# Mutating a nanobody against nitrogen regulatory protein P-II

The target is bacterial nitrogen regulatory protein P-II: MIKIEAIVRTSRFEAVKDALTQIGIQGITVSEVKGCGKQKGAVEHYRGSEYEIILHPKVKIEIVTVKDNMDKIIAAIEYGARTGEIGDGKIFVSEIIEAVQVRTGQRGVGVL

The starting nanobody, numbered sequentially rather than by an antibody scheme: EVQLVESGGGLVQAGGSLRLSCVASGIILGNGMMAWYRQPPGNERDWVATILGTRTDYADSVKGRFTVSRDNAKNTLYLQMNSLEPEDTATYYCWDVINDIWGQGTLVTVSS

Co-folded model of the target and the binder:
Amino acid sequence: MIKIEAIVRTSRFEAVKDALTQIGIQGITVSEVKGCGKQKGAVEHYRGSEYEIILHPKVKIEIVTVKDNMDKIIAAIEYGARTGEIGDGKIFVSEIIEAVQVRTGQRGVGVL
Amino acid sequence: EVQLVESGGGLVQAGGSLRLSCVASGIILGNGMMAWYRQPPGNERDWVATILGTRTDYADSVKGRFTVSRDNAKNTLYLQMNSLEPEDTATYYCWDVINDIWGQGTLVTVSS
Repeated sequence: MIKIEAIVRTSRFEAVKDALTQIGIQGITVSEVKGCGKQKGAVEHYRGSEYEIILHPKVKIEIVTVKDNMDKIIAAIEYGARTGEIGDGKIFVSEIIEAVQVRTGQRGVGVL
Repeated sequence: EVQLVESGGGLVQAGGSLRLSCVASGIILGNGMMAWYRQPPGNERDWVATILGTRTDYADSVKGRFTVSRDNAKNTLYLQMNSLEPEDTATYYCWDVINDIWGQGTLVTVSS
């Protein structure tokens, strides 16, 4: 089992959702977040002083799924989110060691 | 059995053009997500282009020179490659993203 986390432009979320739907992925969790990456807003000078980190609104998309879905989900997120400009976001994949359905206490990939 | 078969590769001089075909059998491509990748000699596969429905996206290195299209009546994905450069030398693969099926590849060699 894997978790795929994508941080993308808010303006690109609908395109990502549409692409994920077309490849048959529907179980997603979405949150509004703020972040900065390698954009030049992290350290700025103003009147000779170092400046605060500037955070931008982003959307985080979380998908927990089987490993066989990894490549197609990454492709769909890239397709939906890519503009070609700095700040398009990042995709992280991590291993999930256990999933538990709260209602039943059932465990493993079958609860997804 | 579902298969994707690429063709149209060959030797071409720099500045020339080629059109690659990817013919599907055993499945209908429809408006699903399809992609072109390429593997330069001794390197990993690099993304080239993606199509979903009528919408397309391209790697920066090929944008403006390559065009992806499909012909649903022929169950075929195309890659029109113009203004070819020696750096475009690679084996080109098509990928049916939904079904996770790759073709066997077609070799393109661009000589200076």

Nothing here has been measured: structures and effects on binding alike are computed predictions.

## Step 1: T56A

The CDR2 mutation T56A outperforms the starting design in silico and becomes the parent sequence. Thr56 only grazes target Tyr79, and alanine makes no lasting contact. The binder's neighboring Arg55 gains a hydrogen bond to Tyr79, so the benefit may be indirect, through how the loop sits.

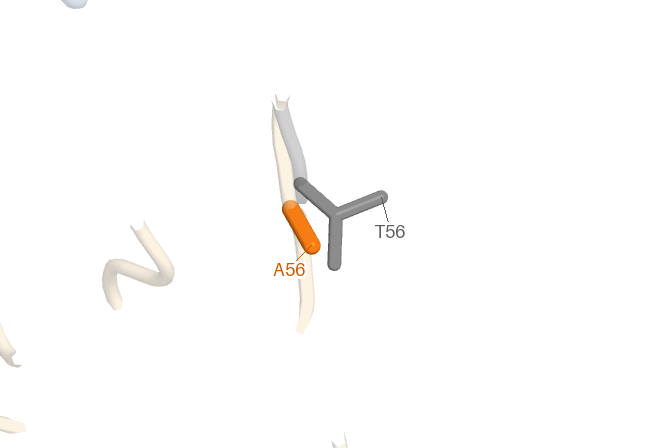
T56A, with the old side chain gray and the new one orange; target residues, blue in other close-ups, are too distant to appear. In every panel, a dashed line is a polar contact in that particular model; a bond that most other predictions lack is treated as absent in the text.

## Step 2: M33L

With M33L in CDR1, the design underperforms the parent sequence in silico. Met33 lies against target Ile23, Ala76 and Tyr79, whereas leucine loses Ile23. Both side chains are hydrophobic, but in this setting the shorter, branched one seems unable to span the patch.

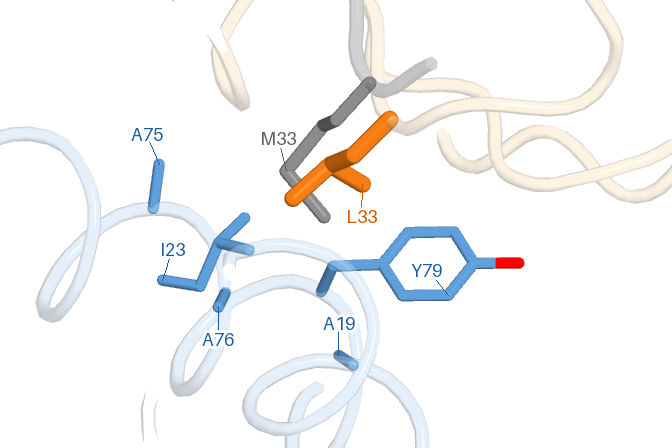
M33L among target Ala19, Ile23, Ala75, Ala76 and Tyr79.

## Step 3: R55V

R55V in CDR2 performs about level with the parent sequence in silico and is not kept. Valine removes a positive charge near target Arg12 and retains the backbone hydrogen bond to Tyr79, but gives up arginine's other hydrogen bond and packing there. Relieved repulsion and lost contact may cancel.

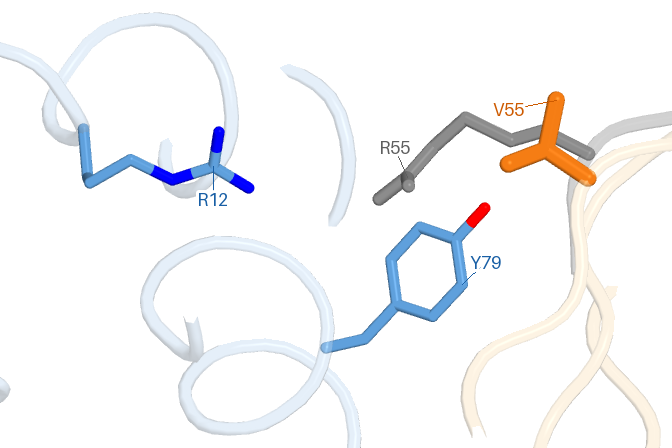
R55V beside target Arg12 and Tyr79.

## Step 4: T50F, R55L, D57S and W95R

Together, T50F, R55L, D57S and W95R greatly underperform in silico, and the binder cannot be placed reliably. In the parent sequence, Thr50 and Arg55 touch target Tyr79, Asp57 forms a salt bridge with target Arg82, and CDR3's Trp95 covers target Asp71 and Ala75. With so much disturbed, no single mutation can be blamed.

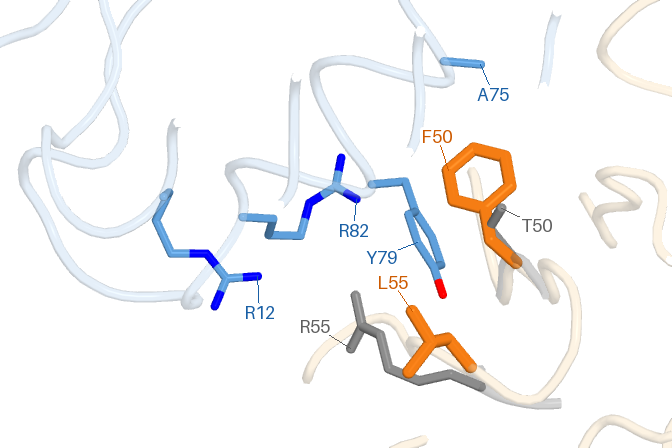
R55L and T50F, overlaid on the parent pose, with target Arg12, Tyr79 and Arg82.

## Step 5: L52K and V97A

Pairing L52K with V97A underperforms by a wide margin in silico, leaving the binding mode uncertain. Leu52 in CDR2 rests on target Ala19, Gln22 and Tyr79, and Val97 in CDR3 on target Lys72. Adding charge to one and shrinking the other plausibly erodes nonpolar packing.

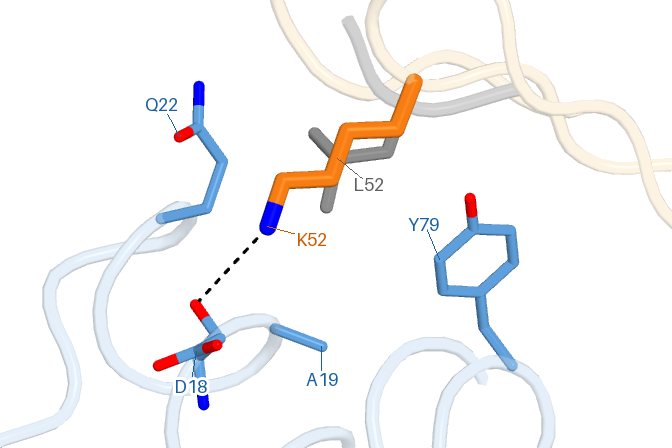
L52K near target Asp18, Ala19, Gln22 and Tyr79.

## Step 6: T50V and V97Y

The variant carrying T50V and V97Y heavily underperforms in silico, and no dependable complex emerges. Valine keeps threonine's shape beside target Tyr79 but lacks its hydroxyl, while tyrosine puts a large ring where Val97 meets target Lys72. Either could be responsible.

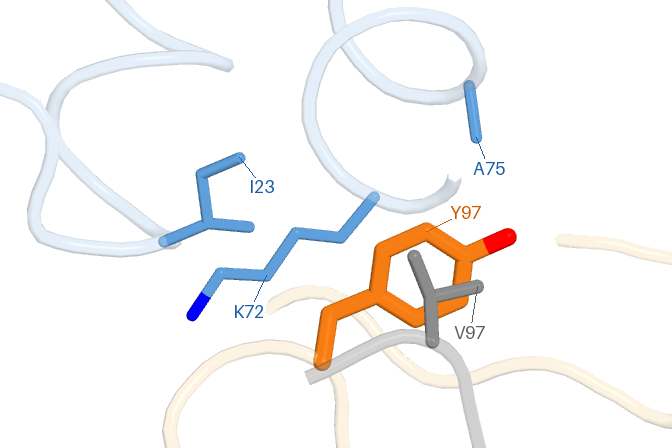
V97Y with target Ile23, Lys72 and Ala75.

## Step 7: T50D, L52R, R55Y and D57N

In silico, T50D, L52R, R55Y and D57N jointly underperform by far. They alter the CDR2 side chains around target Tyr79 and remove the charge that pairs with target Arg82. New charges beside the aromatic ring may be costly, but the modelled placement is too doubtful to tell.

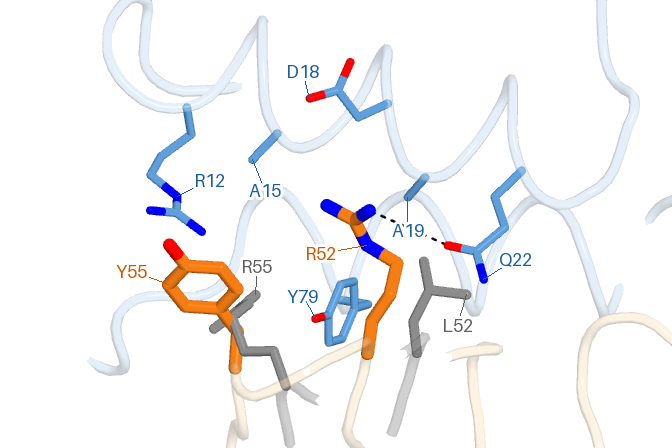
L52R and R55Y near target Arg12, Asp18, Gln22 and Tyr79.

## Step 8: T50G

T50G alone underperforms in silico. Lacking a side chain, position 50 nearly loses touch with target Tyr79, and the binder shifts. Its Asn31 and Tyr37 gain hydrogen bonds to target Gln22 and Arg82, respectively, and its Met33 trades target Ile23 for Ala19, but its Arg55 loses its hydrogen bonds to Tyr79. Threonine appears to keep CDR2 in register.

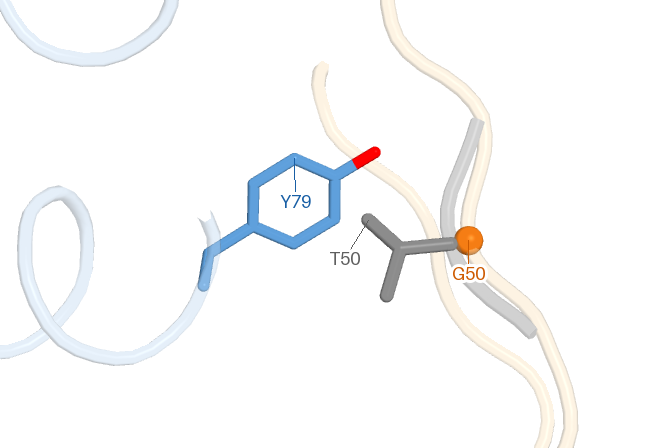
T50G beside target Tyr79, with the old binder overlaid on the new pose.

## Step 9: V97W

By itself, V97W greatly underperforms in silico. Valine fits against target Lys72, whereas the tryptophan variant finds no convincing placement. The large indole probably demands more room than this helix surface offers, which may also explain step 6.

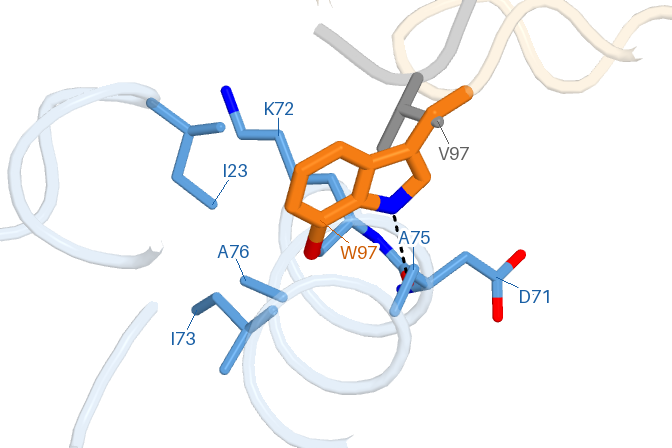
V97W among target Ile23, Asp71, Lys72, Ala75 and Ala76.

## Step 10: T50I, R55L, V97P and I98M

Combining T50I, R55L, V97P and I98M underperforms severely in silico, without a trustworthy complex. The original CDR2 pair contacts target Tyr79, and the CDR3 pair target Lys72 and Ile23. Proline might distort CDR3, though its effect is not isolated.

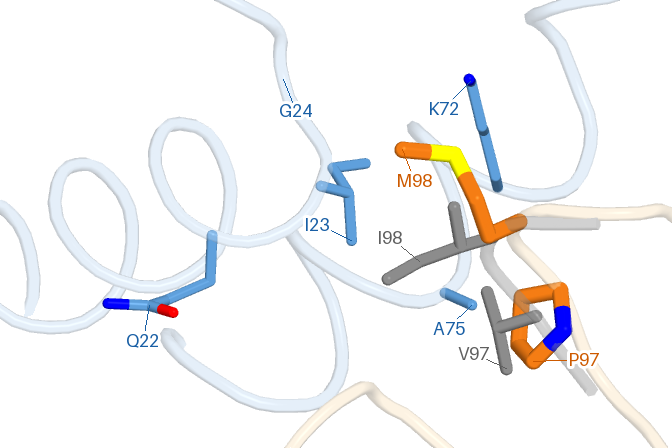
I98M and V97P, overlaid on the parent pose, near target Gln22, Ile23 and Lys72.

## Step 11: L52Y and R55Y

With L52Y and R55Y, the design underperforms sharply in silico, and its position on the target is unresolved. Leu52 and Arg55 both lean on target Tyr79, so added rings may crowd it. Since position 55 tolerates valine, suspicion tilts toward Tyr52, without clearing Tyr55.

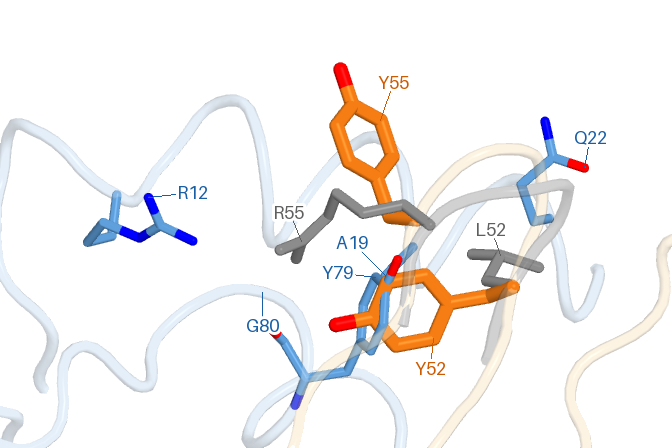
L52Y and R55Y, overlaid on the parent pose, with target Arg12, Ala19, Gln22 and Tyr79.

## Step 12: D57Q and I98L

With D57Q and I98L, the design outperforms in silico, and both mutations enter the parent sequence. Gln57 gives up the salt bridge to target Arg82, but hydrogen-bonds to that residue and to the Tyr79 backbone while nestling against both. Leu98 keeps isoleucine's contact with target Ile23, and binder Arg55 loses a hydrogen bond to Tyr79. Glutamine's longer reach and ability to donate hydrogen bonds could help, although neither mutation is tested alone.

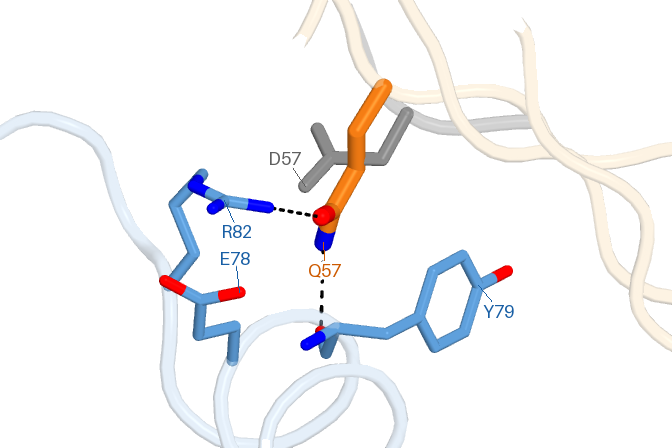
D57Q with target Glu78, Tyr79 and Arg82.

## Step 13: L52R, V97L, L98G and D100S

The set L52R, V97L, L98G and D100S underperforms the new parent sequence in silico. Arg52 adds contact with target Asp18, but no salt bridge, and Leu97 exchanges target Lys72 for Ala75. Gly98 only skims target Ile23 and Lys72, while position 100 remains peripheral. Lost packing at 98 is one plausible cost.

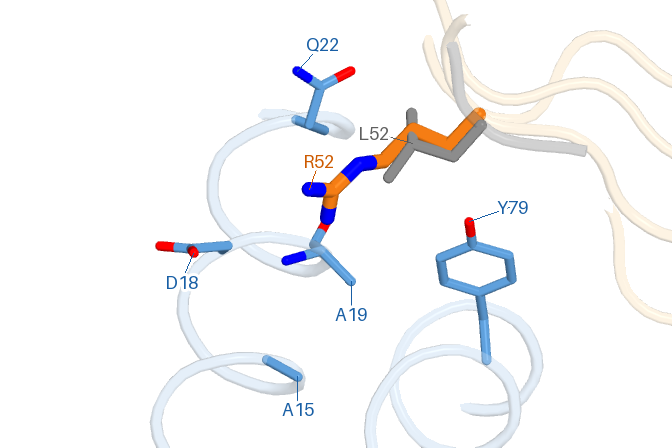
L52R near target Asp18, Ala19, Gln22 and Tyr79.

## Step 14: I28T

I28T roughly matches the parent sequence in silico and is not adopted. Neither side chain at this CDR1 position holds a contact with the target, consistent with the neutral result.

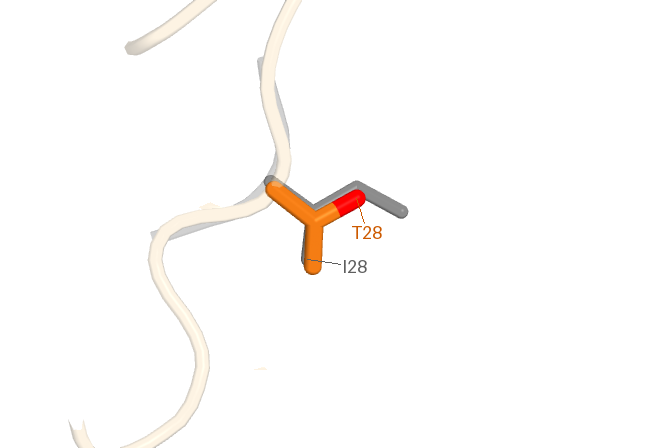
I28T, with no target residue near enough to draw.

## Step 15: L52K, Q57M, V97I and L98Q

Introduced together, L52K, Q57M, V97I and L98Q underperform in silico. Target Gln22 gains hydrogen bonds from binder Lys52 and Asn31, plus contact with Gln98. Ile97, however, moves from target Ile23 to Ala75, and Met57 touches target Tyr79 and Arg82 without glutamine's hydrogen bonds. The gains at Gln22 apparently do not compensate.

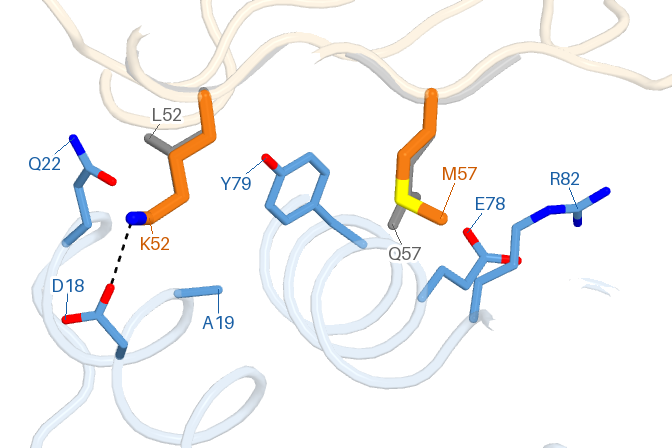
L52K and Q57M with target Asp18, Gln22, Tyr79 and Arg82.

## Step 16: Q57W and V97W

The double mutant Q57W and V97W underperforms drastically in silico and cannot be positioned with confidence. It replaces the amide bonded to target Tyr79 and Arg82, as well as the compact valine against target Ile23 and Lys72. Given step 9, V97W may suffice to explain the loss.

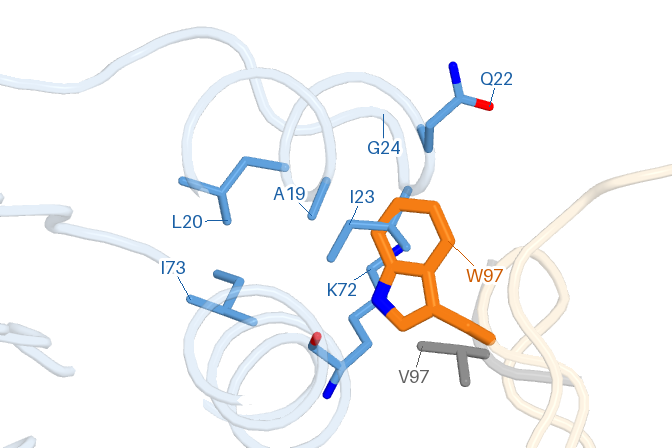
V97W, overlaid on the parent pose, near target Ala19, Gln22, Ile23 and Lys72.

## Step 17: L29I, M33L, L52M and L98K

The combination of L29I, M33L, L52M and L98K outperforms in silico and becomes the parent sequence. Flexible Met52 keeps target Gln22 and Tyr79, extends to Asp18 and Ala19, and adds a backbone hydrogen bond to Tyr79. Leu33 keeps target Ala76 and Tyr79, gaining Ile23 and a backbone hydrogen bond to Gln22. Lys98 still meets target Ile23, presumably through its aliphatic stem, while Ile29 stays off the interface. Binder Arg55 also recovers packing with Tyr79 and a hydrogen bond to its backbone.

M33L alone underperforms in step 2, so either its value depends on its neighbors or the other mutations outweigh its cost.

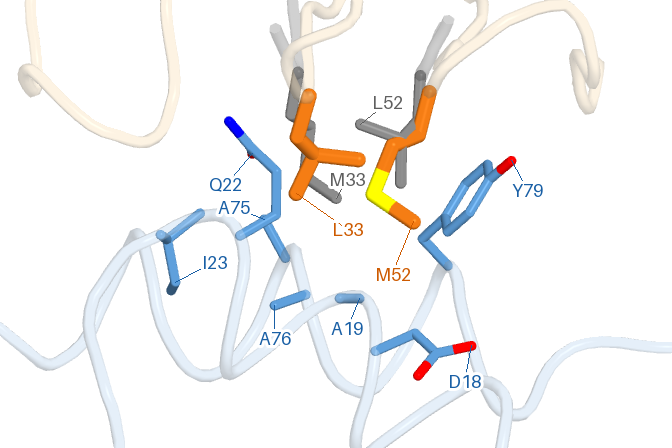
M33L and L52M among target Asp18, Ala19, Gln22, Ile23, Ala76 and Tyr79.

## Step 18: G32A, T50D, V97F and K98G

In silico, the variant with G32A, T50D, V97F and K98G greatly underperforms. Ala32, like glycine, merely brushes target Gln22, and Asp50 gains a salt bridge to target Arg82. Yet Phe97 leaves target Ile23 and Lys72 for Ala75 and Ala76, and Gly98 hardly reaches Ile23. Binder Leu33 also loses its hydrogen bond to Gln22, and binder Gln57 its packing with target Tyr79. The new ion pair seems unable to offset these losses.

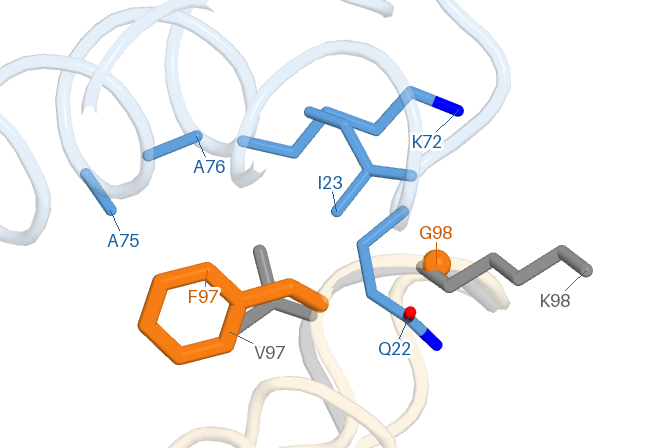
V97F and K98G with target Gln22, Ile23, Lys72, Ala75 and Ala76.

## The resulting design: L29I, M33L, L52M, T56A, D57Q and I98K

The best design comes from step 17 and far outperforms the starting nanobody in silico, with a confidently predicted interface.

Its sequence: EVQLVESGGGLVQAGGSLRLSCVASGIIIGNGLMAWYRQPPGNERDWVATIMGTRAQYADSVKGRFTVSRDNAKNTLYLQMNSLEPEDTATYYCWDVKNDIWGQGTLVTVSS

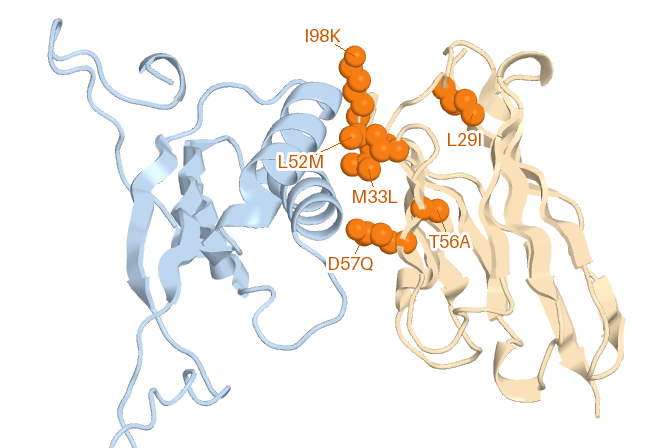
The whole final complex, with the target pale blue, the binder pale orange and side chains that differ from the start as orange spheres.

## What the target wants from a binder

The predictions favor a binder that surrounds target Tyr79 and covers the helical surface around Ala19, Ile23 and Ala76. On the binder, this calls for aliphatic side chains at 33 and 52, best seen as Leu33 with Met52, and for threonine at 50, where every variant with a replacement underperforms. Glutamine at 57 supplies hydrogen bonds to target Tyr79 and Arg82, and alanine is favored over threonine at 56. Position 55 bonds through its backbone and accepts arginine or valine.

Binder Trp47 rests against target Arg82, and Trp95 against target Asp71, Lys72 and Ala75, though neither is probed alone. Position 97 favors compact valine, while 98 appears to need enough aliphatic length to reach target Ile23.

The clearest things to avoid are tryptophan at 97 and glycine at 50. Other rings at 97, charged or aromatic residues at 52 and glycine at 98 also look unfavorable, but only on evidence from combined mutations. An added hydrogen bond or salt bridge need not improve predicted binding when established contacts are lost along with it.